# Designing a minibinder against a GntR family transcriptional regulator

The target is a GntR family transcriptional regulator from Streptosporangiaceae, possibly one domain of it.

Target: MIVTIDPSSFEPVYLQLARILRDAIEAGEFGPGEKLPSETRLCQQYELGRDAVRDALQVLRSEGAIVTVKGAGSFVRGQSAPEVVRLPENARVTSRMPTADERRSLGVGEGVPVFVVTVGETARVYPADRTVLETSGG

Starting design, an 87-residue minibinder and the first baseline: QSHRLSIEIEGSPEEAAAIARAINRNINARLGANGSAGLREAARRASRRFYEAWRAFRRAKTSEERRRAVEEMKKYLQILLDLLRRQ

Predicted complex (target, then binder):
Amino acid sequence: MIVTIDPSSFEPVYLQLARILRDAIEAGEFGPGEKLPSETRLCQQYELGRDAVRDALQVLRSEGAIVTVKGAGSFVRGQSAPEVVRLPENARVTSRMPTADERRSLGVGEGVPVFVVTVGETARVYPADRTVLETSGG
Amino acid sequence: QSHRLSIEIEGSPEEAAAIARAINRNINARLGANGSAGLREAARRASRRFYEAWRAFRRAKTSEERRRAVEEMKKYLQILLDLLRRQ
């Protein structure tokens, strides 16, 4: 398995780094509450500029995977496993930004959208950063 | 068609672009781990087109240019969703 940045890829390097770190978190190399390497360490390890590393960390923050504490670093968020929502064949999915009430009740961070899953006349709202939509039988 | 995952994105062009990026990140987190070589290559091509559309959105100077870029982003998101289902 390759865990290095490919500068010749059309995927921007900051998204490649975000994916590498996300995969490491999912694999348990960094558990809930654990500290990620510093920005300086990541720049050195992946041979990336600070802006690319900061952008990668921002992606992980916007996904709800990490939290950053000023002066202390970035830490894996101690959230439960993502909720898997199995979609029936007739489900319709839209995505939008949450209302203020939804943001509060769902605990959704700034800039995080919701999925609205509608089956018949029933609609349910899920936070996109911690919901996995599944269409096949598992 | 009824088994295809399609996500309709709502909001202003600015909101739609932000939503598309969030969904794209979610999809990309899932695609690279399990795909065959052919599936991975198709995903890389679609991702490249998505990022080109995102850059066009950022550089757009008119509302029409922004809307057009968002529609391109949505197009490639749907391709990525289709690839994810085949994984």

Every structure and outcome here is computational: each label comes from a structure prediction model's score for the interface, not from a lab measurement.

## Helix 1, strand 1 and helix 2

The first mutant carries one replacement, R to K at position 25 in helix 1 of the binder. It is predicted to be neutral, so the baseline stays. R25 makes only slight contact with the target's R22 and E63, and K25 has no steady contact, though the pose also shifts. The positive charge is kept and there was little contact to lose, which probably explains the small effect.

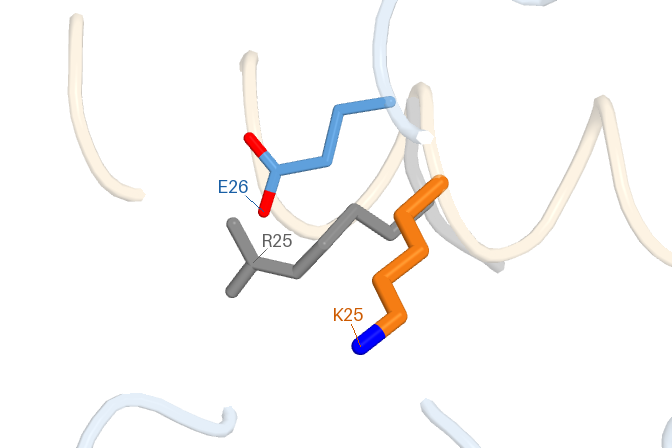
R to K at position 25, with the old side chain in gray, the new one in orange and the target's E26 in blue. In every panel, a dashed line is a polar contact in that particular model; some don't hold up in repeat predictions, and the text doesn't count them.

Next come three replacements together: E to W at position 8, R to A at position 21 and A to V at position 29. The mutant is predicted to be deleterious, and the baseline stays. In the baseline, E8 on strand 1 forms a salt bridge with the target's R92, pairs backbone to backbone with V93 and S95, and packs against T94. R21 and A29 have no steady contact. The model gives no trustworthy placement for the mutant, so its new contacts can't be read. Tryptophan has no negative charge to offer R92, a likely problem, but the three changes aren't separated.

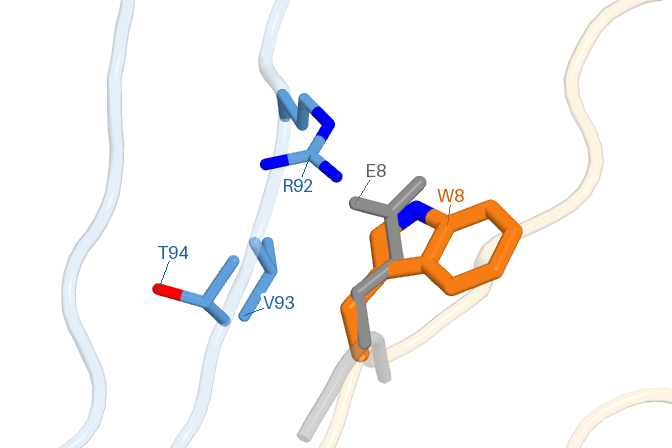
E to W at position 8, drawn with the target's R92, V93 and T94.

R to S at position 48, in helix 2, is predicted to be neutral, and the baseline is unchanged. R48 rests against the target's F10, while the much smaller S48 reaches nothing steadily in a somewhat shifted pose. That contact apparently contributes little to the predicted interface.

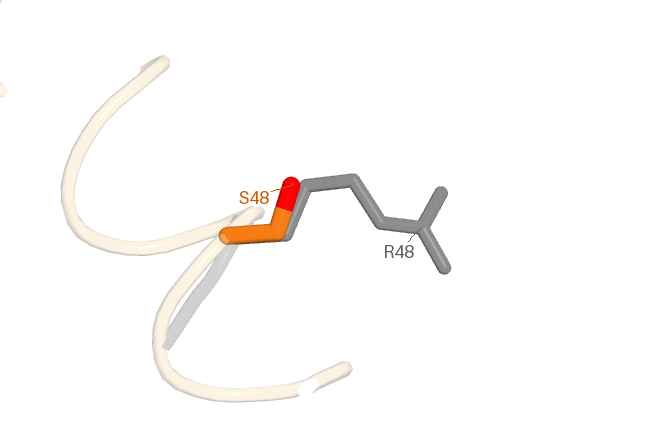
R to S at position 48, where no target residue is close enough to be drawn.

G to L at position 32, in helix 1, is predicted to be beneficial, and L32 is carried into the new baseline. Neither G32 nor L32 has a steady contact with the target, so the contacts don't explain the gain.

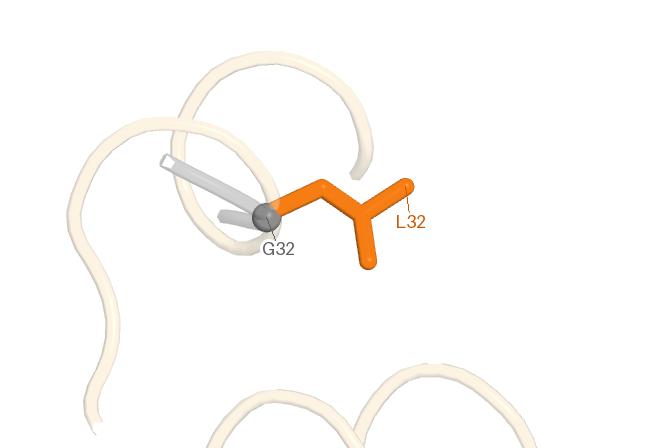
G to L at position 32, where no target residue is close enough to be drawn.

## The binding strand and the end of helix 1

The next mutant combines L to Q at position 5, E to H at position 8 and I to E at position 9. It is predicted to be strongly deleterious, so the baseline stays. L5 lightly touches the target's L87, V93, L133 and T135, E8 has its salt bridge and strand pairing, and I9 grazes S95. The mutant's own pose is too uncertain to interpret. Swapping greasy side chains for polar or charged ones and giving up the carboxylate facing R92 could each hurt, but nothing here says which matters most.

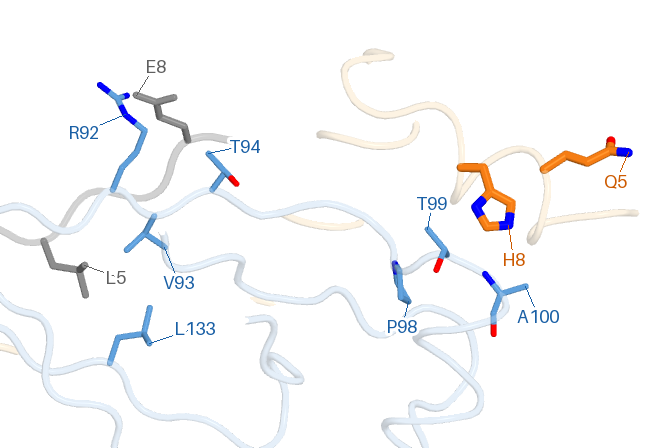
L to Q at position 5 and E to H at position 8, drawn with target residues including R92, V93, T94 and L133.

R to K at position 30, in helix 1, is predicted to be deleterious, and R30 stays in the baseline. R30 packs against the target's V132; K30 makes only glancing contact with T131 and V132. Since the charge is the same, the loss probably reflects lysine's poorer fit here rather than charge.

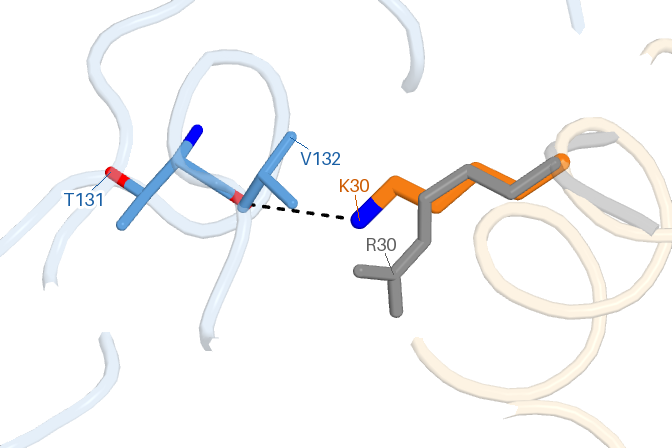
R to K at position 30, drawn with the target's T131 and V132.

Another mutant brings in S to N at position 2, N to I at position 26 and Y to H at position 51. It is predicted to be beneficial, and all three replacements join the baseline. N26 had only brushed the target's A128 and T131, whereas I26 packs against S62, A128 and D129. Positions 2 and 51 have no steady contact before or after. Elsewhere, E10 gains a hydrogen bond to T94 and packing on R96, the side chain of R30 gains a hydrogen bond to the backbone of T131, and I7 loses its packing on S95. The larger greasy side chain at 26 is a plausible contributor, but the pose shifts and the gain belongs to the set.

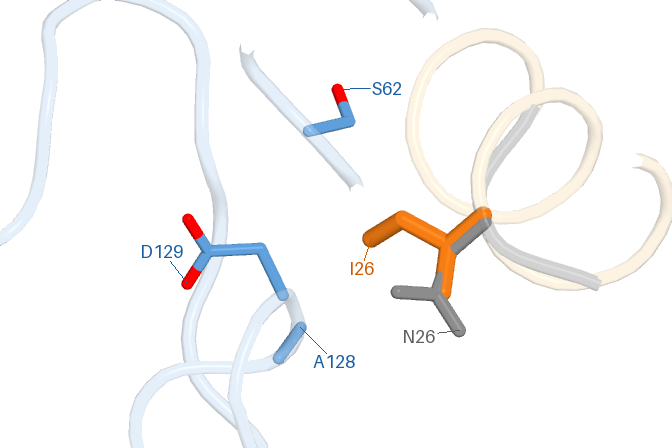
N to I at position 26, drawn with the target's S62, A128 and D129.

## The loop before strand 1 and the face of helix 1

I to V at position 7, A to L at position 29 and L to F at position 32 arrive together. The mutant is predicted to be deleterious, and the baseline holds. V7 keeps the contacts of I7, with the target's V93, T94 and F115. A29 trades faint contact with V59 and E63 for an equally faint touch on P32, and F32 loses the slight contact L32 had with E11. These small differences don't account for the result, and no single replacement can be blamed.

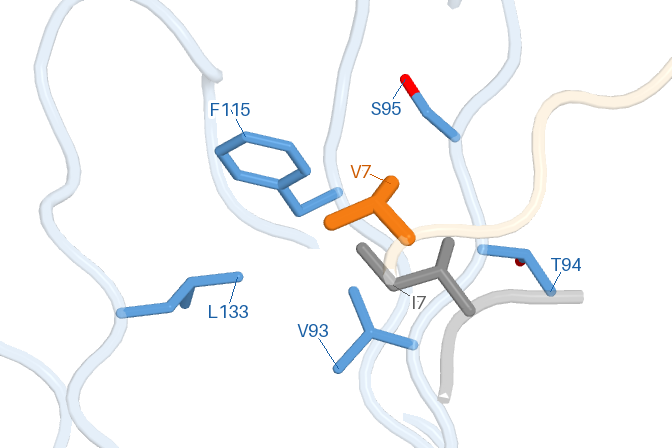
I to V at position 7, drawn with the target's V93, T94, S95, F115 and L133.

A to N at position 29, now alone, is predicted to be neutral, and the baseline keeps A29. The faint contact with the target's V59 and E63 disappears, while the side chain of R30 gains a hydrogen bond to the backbone of D129. The small loss and the small gain may roughly cancel.

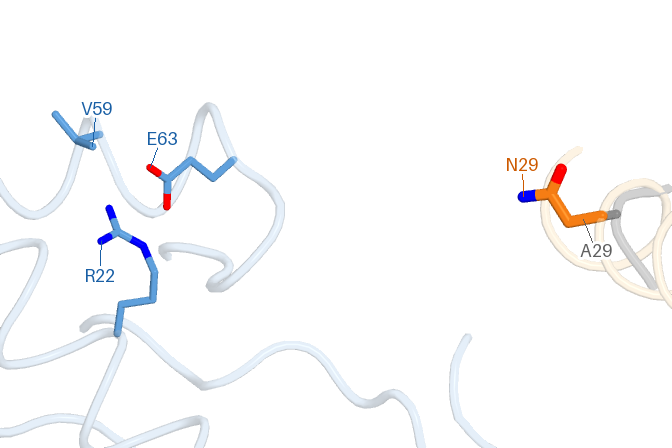
A to N at position 29, drawn with the target's R22, V59 and E63.

I to F at position 23, I to A at position 26 and L to G at position 32 make up the next mutant. It is predicted to be strongly deleterious, leaving the baseline as it was. I23 packs against the target's F115, I26 against S62, A128 and D129, and L32 lightly touches E11. The model isn't sure where the mutant sits, so its contacts stay unknown. Alanine and glycine remove greasy bulk, a likely cost, yet the share of each change is unresolved.

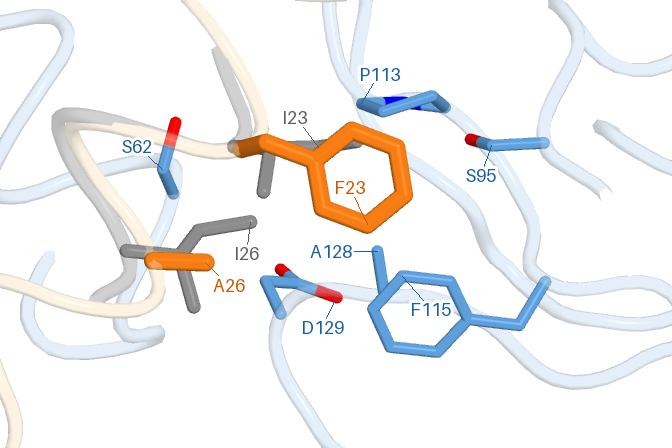
I to F at position 23 and I to A at position 26, drawn with target residues including F115, A128 and D129.

E to Q at position 10, on strand 1, is predicted to be neutral, and E10 remains in the baseline. Q10 loses the hydrogen bond to the target's T94 and the packing on R96, but it still packs against T94 and keeps its backbone pairing with S95. I7 also regains packing on S95. The retained pairing probably matters more here than the negative charge.

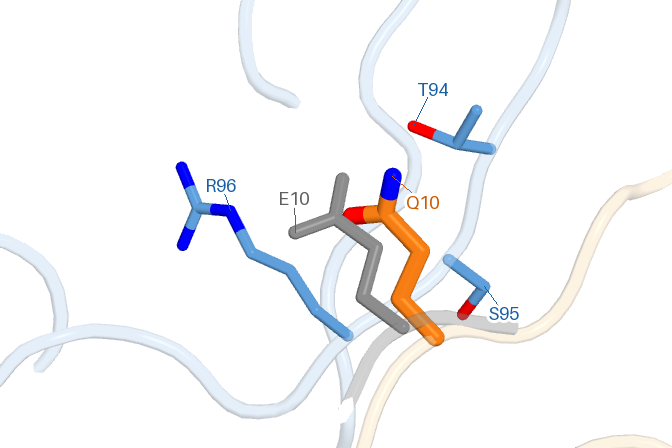
E to Q at position 10, drawn with the target's T94, S95 and R96.

## Strand 1 again, with edits along the helices

E to D at position 8, N to P at position 24 and E to L at position 41 are tried as a set. The mutant is predicted to be strongly deleterious, and the baseline stays. E8 pairs with the backbone of the target's V93 and S95 and packs on T94, while N24 and E41 have no steady contact. No dependable pose comes back for the mutant. Aspartate keeps the charge of glutamate, so proline, which disrupts helices, is a reasonable suspect at position 24, though an unproven one.

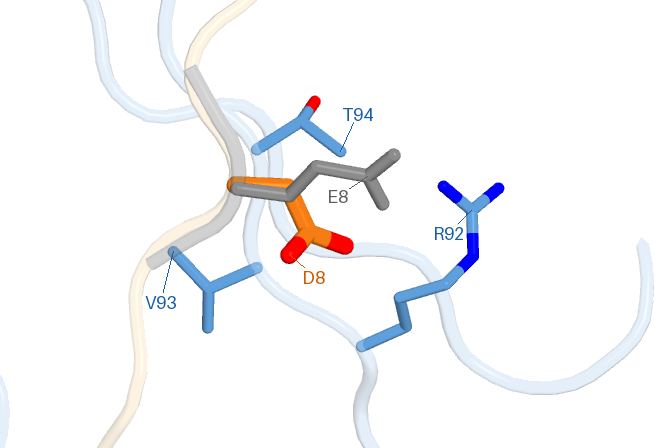
E to D at position 8, drawn with the target's R92, V93 and T94.

S to T at position 6, A to N at position 29 and L to Q at position 84 form another set. It is predicted to be beneficial, and all three enter the baseline. T6 brushes the target's V93 just as S6 did, N29 gives up the faint contacts of A29, and Q84 gains a light touch on V132. The side chain of R30 again gains a hydrogen bond to the backbone of D129. Since A to N at position 29 is neutral alone, the gain seems to need at least one of the other two, but the contacts don't show which.

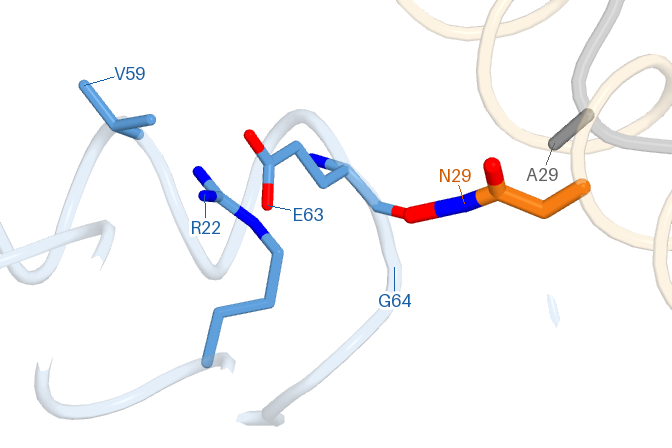
A to N at position 29, drawn with the target's R22, V59, E63 and G64.

R to Y at position 30 is predicted to be strongly deleterious, so R30 stays. In this baseline its side chain hydrogen-bonds to the backbone of the target's A128, D129 and T131 and packs on V132. Y30 packs on P82 and V132 but makes none of those hydrogen bonds. Aromatic bulk apparently can't stand in for arginine's charged, polar end.

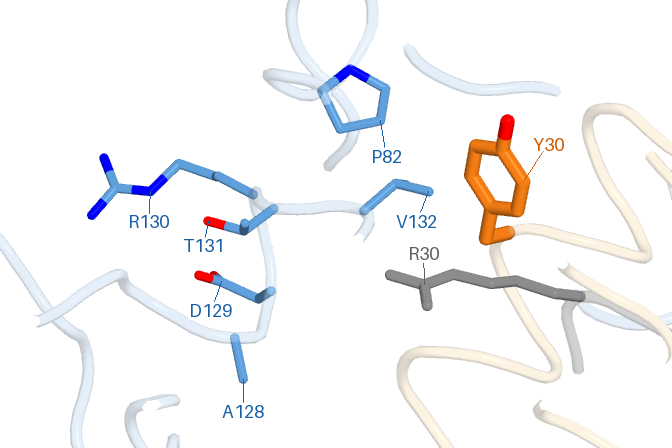
R to Y at position 30, drawn with target residues including P82, A128, D129, T131 and V132.

N to F at position 2, E to S at position 8 and I to E at position 9 come next. Together they are predicted to be strongly deleterious, and the baseline is kept. N2 lightly touches the target's T135 and S136, E8 holds its salt bridge with R92 and its strand pairing, and I9 grazes S95. The mutant's placement is again unreliable. Serine can't form the salt bridge, which likely contributes, but the other two changes remain possible causes.

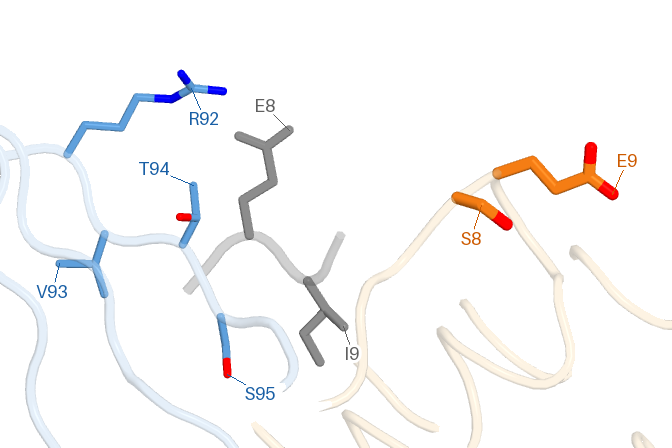
E to S at position 8 and I to E at position 9, drawn with the target's R92, V93, T94 and S95.

## The greasy contacts around F115

I to N at position 7 is predicted to be strongly deleterious, and I7 stays in the baseline. I7 packs against the target's V93, T94 and F115; N7 keeps no steady contact. The pose shifts, costing H3 its backbone hydrogen bond to T135 and E8 its backbone pairing with V93, though I23 gains packing on P113. A polar side chain probably suits this greasy spot poorly.

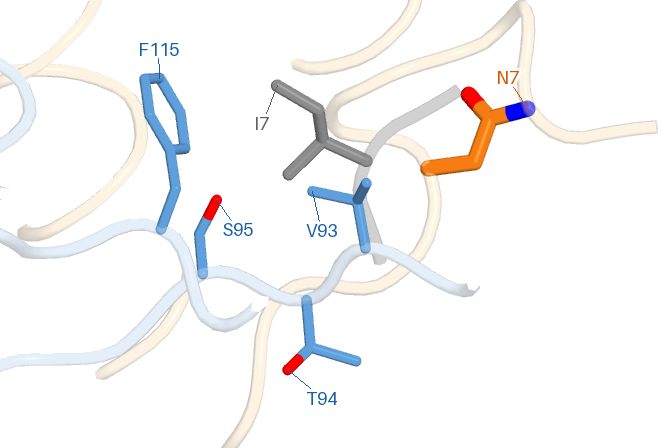
I to N at position 7, drawn with the target's V93, T94, S95 and F115.

I to P at position 23 is also predicted to be strongly deleterious, and the baseline keeps I23. The packing on the target's F115 is gone, and in the shifted pose H3 loses its backbone hydrogen bond to T135, I7 its packing on T94 and E10 its hydrogen bond to T94. Proline in the middle of a helix likely disturbs more than its own contact.

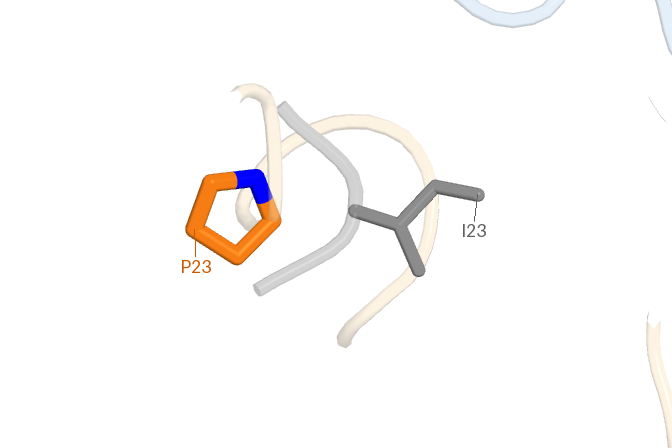
I to P at position 23, where no target residue is close enough to be drawn.

The best design is therefore the baseline that includes the replacements at positions 6, 29 and 84, along with the earlier ones at 2, 26, 32 and 51. It is predicted to be far better than the starting design, with a confident interface.

Final design: QNHRLTIEIEGSPEEAAAIARAINRIINNRLLANGSAGLREAARRASRRFHEAWRAFRRAKTSEERRRAVEEMKKYLQILLDLQRRQ

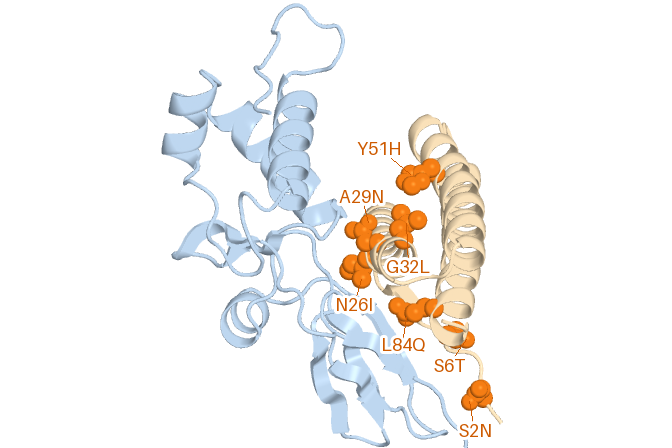
The whole final complex, with the target in pale blue, the binder in pale orange and the side chains that differ from the start as orange spheres.

## What this target wants from a binder

The predictions favor a binder strand that pairs with the target's V93 and S95. Position 8 carries a glutamate facing R92, and every mutant that changes it is deleterious, but always alongside other changes, so its own weight is unproven. Position 10 tolerates glutamine as well as glutamate.

Beside the strand, position 7 calls for a greasy side chain against V93, T94 and F115. Asparagine there is costly on its own; valine keeps the contacts but was tried only in a deleterious set. Position 23 favors isoleucine against F115, and proline should be avoided. Phenylalanine there is untested alone.

Position 30 is the clearest case for one specific residue. Arginine reaches the backbone of A128, D129 and T131 and packs on V132, while lysine and tyrosine each do worse alone. Nearby, isoleucine at position 26 looks favorable, although it was never isolated. I19 and A22 pack around P113 in the final design, and neither was varied.

Away from these contacts, leucine beats glycine at position 32 for reasons the contacts don't reveal, and positions 25, 29 and 48 each accept the single replacement tried alone. The predictions favor spending changes there first and leaving the strand, the greasy cluster and R30 intact.